Scientist: A phenylalanine stands out on one helix of our target, an excalibur calcium-binding domain-containing protein from Paracoccaceae.

The target sequence is: MLQASRLLILLLFTTSCAASISSQASYFENLSTSELWQLQAVPSTPDKVMLVEAILASRGEYSRGRYTYLGSSTAFRVGNSVHRRNKENTLDKNCSDFETSAAAQLFFIKNGGPTRDPAGLDRDGDGFACEWGTVIKQNRTKSLKKTVSRTYYQPRCYVGPRGGRYTISASGRKNYGGC

The starting minibinder is: QEYSEEEKILINKIFFAAEYSKDPKKIERTIRKTIRYMKKNGLFKNKSMREILYSNLSDPKLRKLAIELFAE

In silico complex, binder last:
Amino acid sequence: MLQASRLLILLLFTTSCAASISSQASYFENLSTSELWQLQAVPSTPDKVMLVEAILASRGEYSRGRYTYLGSSTAFRVGNSVHRRNKENTLDKNCSDFETSAAAQLFFIKNGGPTRDPAGLDRDGDGFACEWGTVIKQNRTKSLKKTVSRTYYQPRCYVGPRGGRYTISASGRKNYGGC
Amino acid sequence: QEYSEEEKILINKIFFAAEYSKDPKKIERTIRKTIRYMKKNGLFKNKSMREILYSNLSDPKLRKLAIELFAE
């Protein structure tokens, strides 16, 4: 009777379900840089994309190519405050405790970010700890400039008001000879 | 297999709305607008993109909506 009651109480207090992102962090941290970039080349859930981006950045890896760089699918989210933040600061860390914003972001994700923020590293609730949002926005801007300067435009045919077909050049001008 | 920035952004907008938005009407509107844009512009040519979308929408109602919109 008492032994069964103690076991039942212990079983009722054992929960580990929502820590799946934290447990996955070790898996992704053991992948090669090439494997991590292969993951970033394919669309996936925000949590996975953010974790892989933070790991790549902590290795100094910001771009692999024209379409595969940190922020390519996440930079549009910076400043979009969708996560409710409460004052449950259960971890004693702040932004100054990290050598880089990438390290801050990695710690944030490993401790339940972007949904949870026990250290208070994402006060505006956009899912980007400390200065990480600024970093990926700057990296996207740099990567887009690099693509444009190598005359890599992706001409898509548009139809103007008078029925003329055109592409939009890297400079933003209409090119009626591109279609 | 490499997806363009536009393709990744569009899919990520759907995942972001489904996972983090608090407004069910805004979620549905975002999904409808984004999928219709993708179809109009031929961005669903890669059949694995639809599989990625369906496998990562945990809400069955949103998954059914996405399937129906691609079938239109």
């Amino acid at each position: 009777m008492l032994q069964a009651s103690r076991l039942l109480i212990l079983l009722l207090f054992t929960t580990s379900c929502a820590a799946s992102i934290s447990s996955q962090a070790s898996y992704f941290e053991n992948l090669s840089t090439s494997e991590l970039w292969q993951l970033q080349a394919v669309p996936s859930t925000p949590d996975k994309v953010m974790l892989v981006e933070a790991i790549l950045a902590s290795r100094g890896e910001y771009s692999r190519g024209r379409y595969t760089y940190l922020g390519s699918s996440t930079a549009f989210r910076v400043g979009n405050s969708v996560h409710r933040r409460n004052k449950e600061n259960t971890l004693d860390k702040n932004c100054s405790d990290f050598e880089t914003s990438a390290a801050a972001q990695l710690f944030f994700i490993k401790n339940g970010g972007p949904t949870r923020d026990p250290a208070g590293l994402d006060r505006d609730g956009d899912g980007f700890a400390c200065e990480w949002g600024t970093v990926i926005k700057q990296n996207r801007t740099k990567s887009l400039k690099k693509t444009v300067s190598r005359t890599y435009y992706q001409p898509r045919c548009y139809v103007g008001p008078r029925g003329g077909r055109y592409t939009i050049s890297a400079s933003g001008r209409k090119n009626y000879g591109g279609c | 297999q490499e997806y363009s920035e536009e393709e990744k952004i569009l899919i990520n907008k759907i995942f972001f709305a489904a996972e983090y938005s608090k407004d069910p009407k805004k979620i549905e509107r975002t999904i409808r607008k984004t999928i219709r844009y993708m179809k109009k512009n031929g961005l669903f040519k890669n059949k694995s993109m639809r599989e990625i979308l369906y496998s990562n929408l945990s809400d069955p109602k949103l998954r059914k909506l996405a399937i129906e919109l691609f079938a239109e």

Colleague: Every structure and binding change here is a computational prediction, not an observation. Each mutant is built from and compared with the reference, the best design so far.

Scientist: What about aspartate in place of Phe16, on the binder's first helix?

Colleague: The starting design has no reliable pose, so Phe16's partners are unknown. The predicted effect is positive, making this the reference. Asp16 forms a salt bridge with target Arg77, which may anchor the helix.

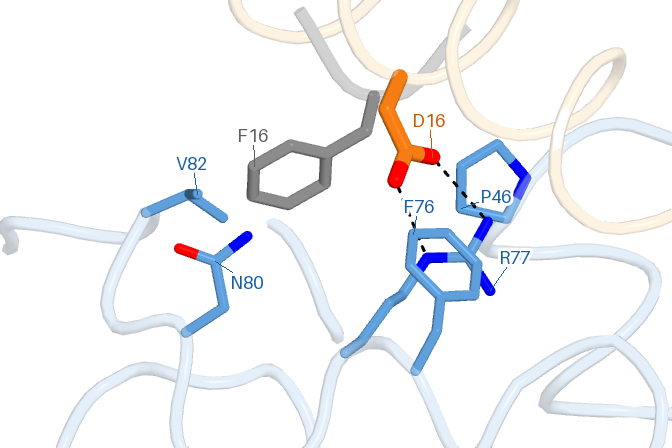
Aspartate (orange) in place of Phe16 (gray), with target residues, including Phe76 and Arg77, in blue. Here and below, any dashes link polar atoms that lie close in one sampled model; the text counts only contacts that most of the models share.

Scientist: And valine in place of Ile9, on the same helix?

Colleague: Ile9 rests against target Phe76. The predicted effect is positive, and valine stays. It keeps that contact, while binder Glu19 reaches target Pro46; perhaps the smaller side chain lets the helix settle.

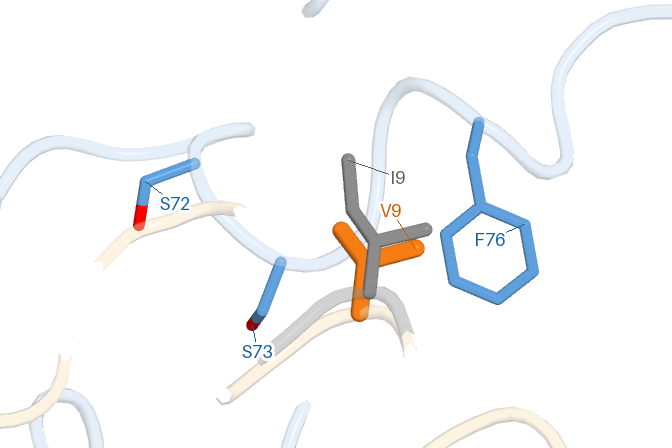
Valine in place of Ile9, with target Ser72, Ser73 and Phe76.

Scientist: Histidine in place of Phe15?

Colleague: Phe15 lies against the target's Pro43–Thr45 loop. The predicted effect is strongly negative, with no dependable pose. A smaller, more polar ring probably covers this loop poorly.

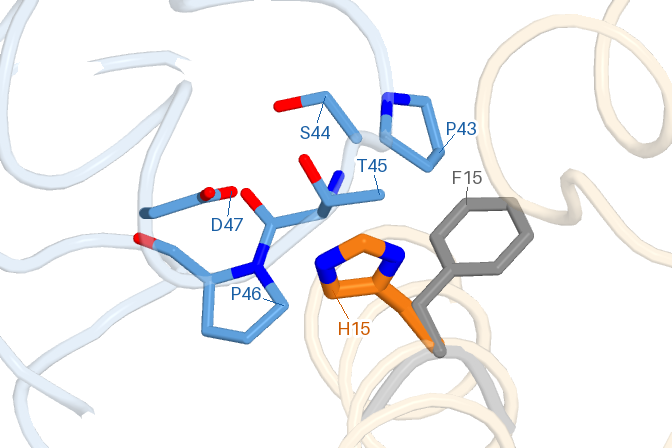
Histidine in place of Phe15, overlaid on the earlier pose, with target Pro43 to Asp47.

Scientist: How about arginine in place of Lys8, glutamine in place of Asn12 and leucine in place of Glu19?

Colleague: Lys8 hydrogen-bonds to target Ser72 and Tyr67's backbone, and Asn12 to the backbones of target Ser44 and Ser73. Glu19 touches target Pro46, near the like-charged Asp47. Together, their predicted effect is positive, giving a new reference.

Arg8 bonds to the target backbone at Gln40, Ala41 and Tyr67. Gln12 keeps the Ser44 bond and adds one to target Arg77, while Leu19 only grazes the target. New bonds and less repulsion may both help, but their shares are unclear.

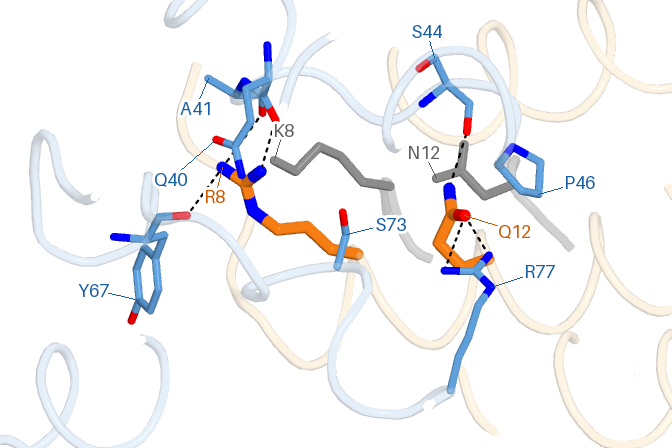
Arginine in place of Lys8 and glutamine in place of Asn12, with target Gln40, Ala41, Ser44, Tyr67 and Arg77.

Scientist: Tyrosine in place of Arg8?

Colleague: Besides its backbone bonds, Arg8 leans on target Ser72 and Ser73. Here the predicted effect is strongly negative, and the pose becomes uncertain. Tyrosine presumably cannot reproduce arginine's spread of hydrogen-bond donors.

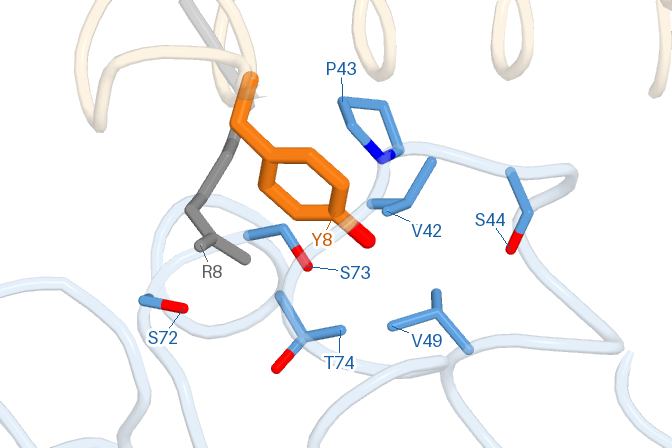
Tyrosine in place of Arg8, overlaid on the earlier pose, with target Pro43, Ser72 and Ser73.

Scientist: Serine in place of Glu5, leucine in place of Phe15 and phenylalanine in place of Ser58?

Colleague: Glu5 pairs with target Arg140 and hydrogen-bonds to Tyr69. Phe15 covers target Ser44 to Pro46, and Ser58, in a loop, has no regular partner. The predicted effect is strongly negative. No reliable pose emerges, and no replacement can be singled out.

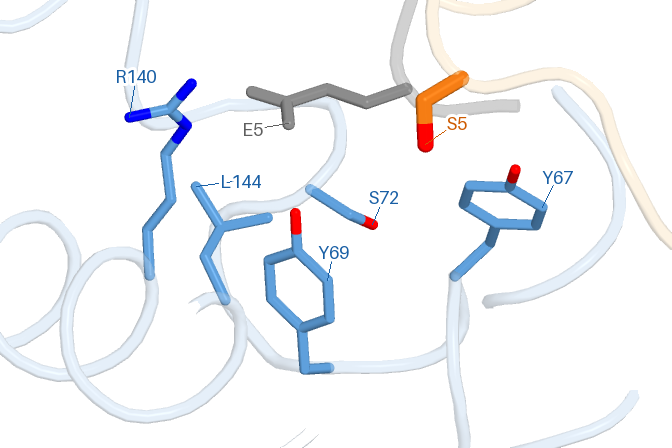
Serine in place of Glu5, overlaid on the earlier pose, with target Tyr69 and Arg140.

Scientist: Glutamine in place of Glu7, arginine in place of Gln12 and isoleucine in place of Phe15?

Colleague: Glu7 makes no lasting contact, Gln12 links target Ser44 and Arg77, and Phe15 covers Ser44 to Pro46. This set has a strongly negative predicted effect and no settled pose. Repulsion between binder Arg12 and target Arg77 could contribute, as could losing the ring.

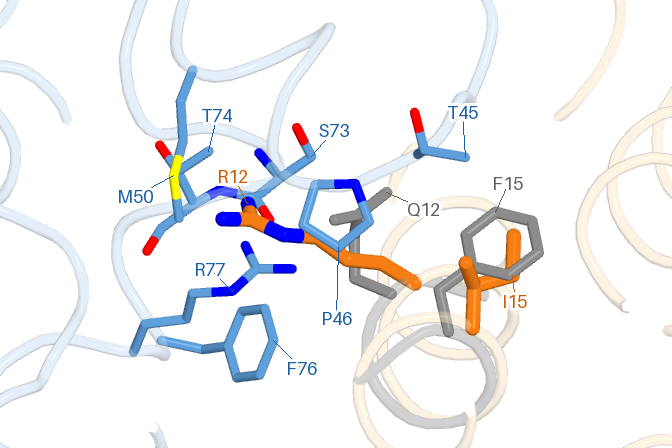
Arginine in place of Gln12 and isoleucine in place of Phe15, overlaid on the earlier pose, with target Pro46 and Arg77.

Scientist: What does lysine in place of Glu6 do?

Colleague: Glu6 touches target Tyr158. The predicted effect is negative. Lys6 finds no consistent partner, so the lost contact or reversed charge may be responsible.

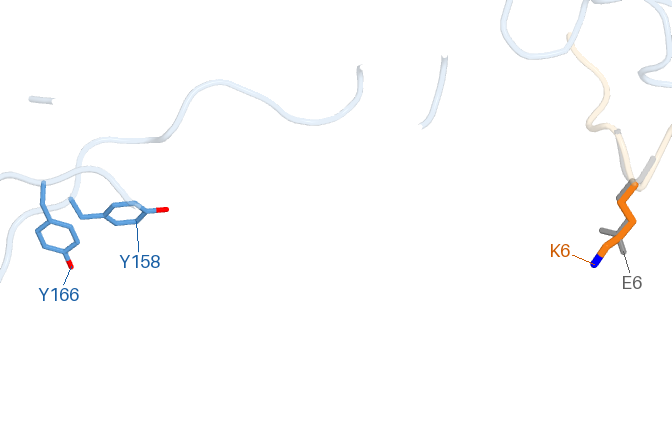
Lysine in place of Glu6, with target Tyr158 and Tyr166.

Scientist: Tryptophan in place of Ser4, tyrosine in place of Glu6 and methionine in place of Ile52?

Colleague: Ser4, in the opening loop, meets target Tyr67; Glu6 meets Tyr158; and Ile52, on the third helix, meets Pro43. The predicted effect is strongly negative, without a credible pose. Added bulk might interfere, though where is unclear.

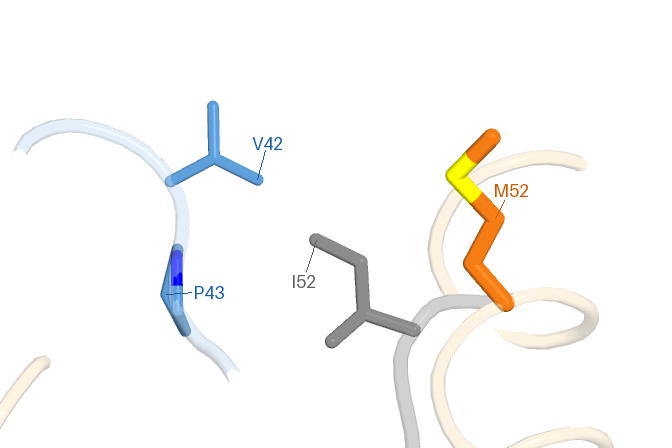
Methionine in place of Ile52, overlaid on the earlier pose, with target Val42 and Pro43.

Scientist: And threonine in place of Ile52?

Colleague: Ile52 sits against target Pro43. With a positive predicted effect, this mutant becomes the reference. The smaller, more polar Thr52 touches the same proline, so contacts don't explain the gain.

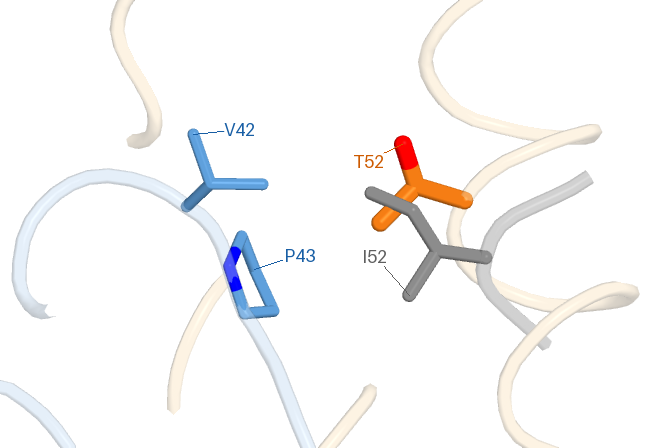
Threonine in place of Ile52, with target Val42 and Pro43.

Scientist: Leucine in place of Phe15, by itself?

Colleague: Phe15 now contacts target Ser44 and Pro46. The predicted effect is strongly negative. Leucine keeps only Pro46, and binder Glu2 and Ser4 leave target Tyr67, suggesting that the broad ring helps seat the whole helix.

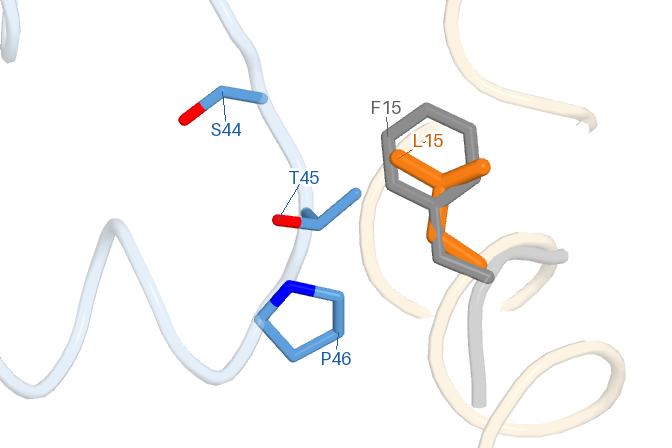
Leucine in place of Phe15, with target Ser44, Thr45 and Pro46.

Scientist: Asparagine in place of Gln12?

Colleague: Gln12 bonds to target Ser44 and Arg77 while lying against Ser73 and Phe76. Reverting it has a strongly negative predicted effect. Asn12 keeps Phe76 and Arg77 but loses both serines; one carbon shorter, it apparently cannot span the gap.

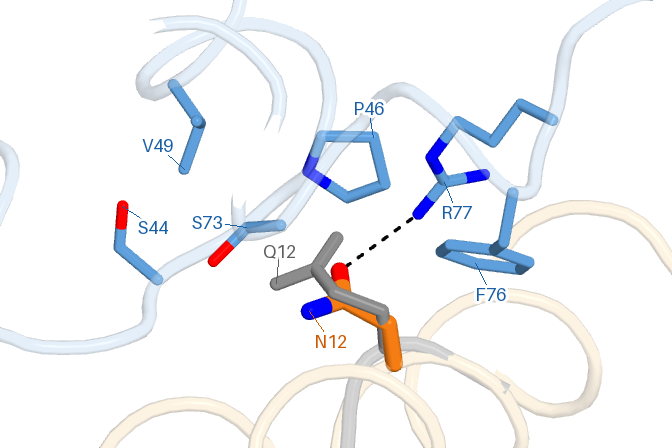
Asparagine in place of Gln12, with target Ser44, Ser73, Phe76 and Arg77.

Scientist: Phenylalanine in place of Arg8?

Colleague: Arg8 holds the target backbone at Gln40, Ala41 and Tyr67. The predicted effect is strongly negative, leaving no trustworthy pose, probably because the ring cannot donate those hydrogen bonds.

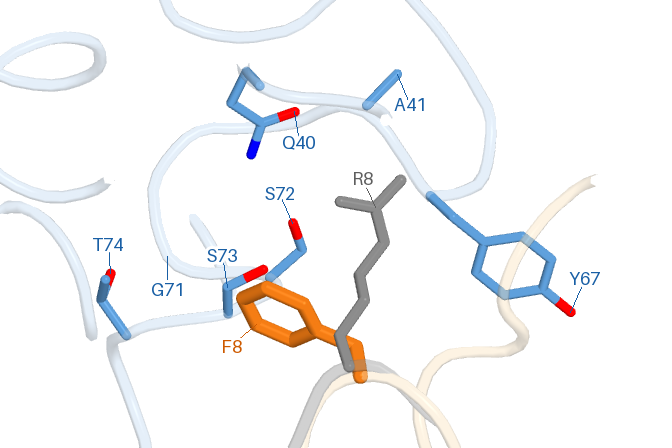
Phenylalanine in place of Arg8, overlaid on the earlier pose, with target Gln40, Ala41 and Tyr67.

Scientist: What about asparagine in place of Tyr20?

Colleague: Tyr20, late in the first helix, nestles against target Pro46, Val82, His83 and Thr115. The predicted effect is strongly negative, and the pose is unresolved. Asparagine is likely too small and polar for that patch.

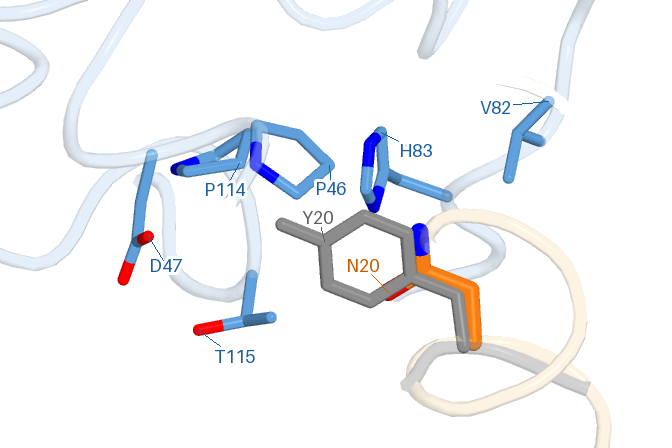
Asparagine in place of Tyr20, overlaid on the earlier pose, with target Pro46, Val82, His83 and Thr115.

Scientist: And leucine in place of Tyr20?

Colleague: Starting from those same contacts, the predicted effect is about neutral, so the reference stands. However, the binder adopts another pose, with Leu20 against target Glu131, Thr134 and Val135. The tie therefore doesn't show that leucine suits tyrosine's patch.

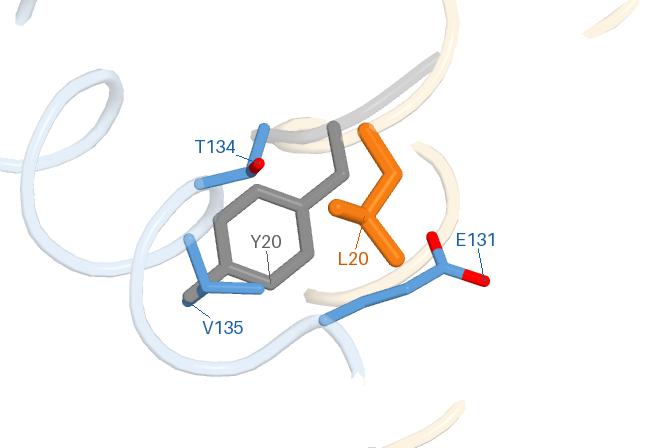
Leucine in place of Tyr20, with the old binder overlaid on the new pose, beside target Glu131, Thr134 and Val135.

Scientist: Phenylalanine in place of Tyr3, proline in place of Glu5 and tryptophan in place of Asp16?

Colleague: Tyr3 touches target Pro43, while Glu5 and Asp16 pair with target Arg140 and Arg77. The combined predicted effect is strongly negative. Phe3 keeps Pro43, Pro5 meets target Tyr67, and Trp16 spreads over a target patch including Met50, Val82 and Phe128. Both salt bridges and Gln12's bond to Arg77 disappear, plausibly outweighing the added packing.

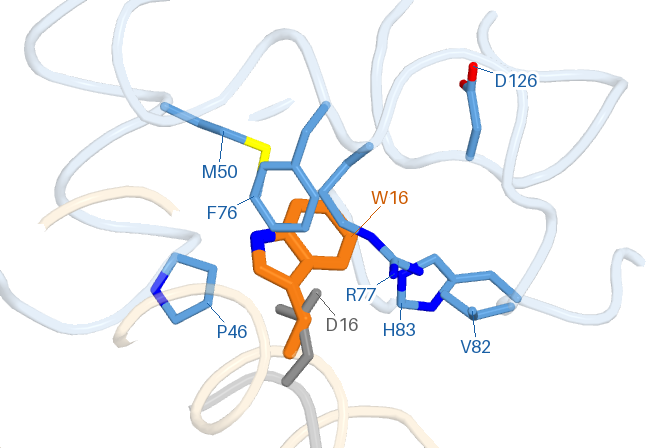
Tryptophan in place of Asp16, with target Met50, Arg77 and Val82.

Scientist: Which design is best overall?

Colleague: The one carrying Arg8, Val9, Gln12, Asp16, Leu19 and Thr52, predicted to bind far better than the start, with a confidently modelled interface.

Its sequence is: QEYSEEERVLIQKIFDAALYSKDPKKIERTIRKTIRYMKKNGLFKNKSMRETLYSNLSDPKLRKLAIELFAE

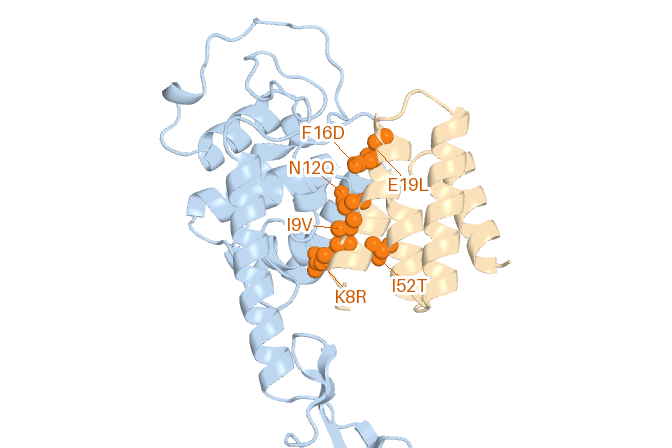
The final complex, with the target pale blue, the binder pale orange and side chains differing from the start as orange spheres.

Scientist: So what does this target want from a binder?

Colleague: The predictions favor one helical face mixing polar anchors with aromatic packing. The anchors are arginine at 8 for the target backbone, glutamine at 12 spanning target Ser44 and Arg77, and aspartate at 16 for Arg77. Glutamate at 5 pairs with target Arg140, though it is never replaced alone.

For packing, they favor phenylalanine at 15 and tyrosine at 20 around target Pro46, valine at 9 against Phe76, and, from the third helix, threonine at 52 against Pro43. They argue against aromatics at 8, a shorter amide at 12, histidine or leucine at 15, asparagine at 20, lysine at 6, and combinations that trade salt bridges for bulk.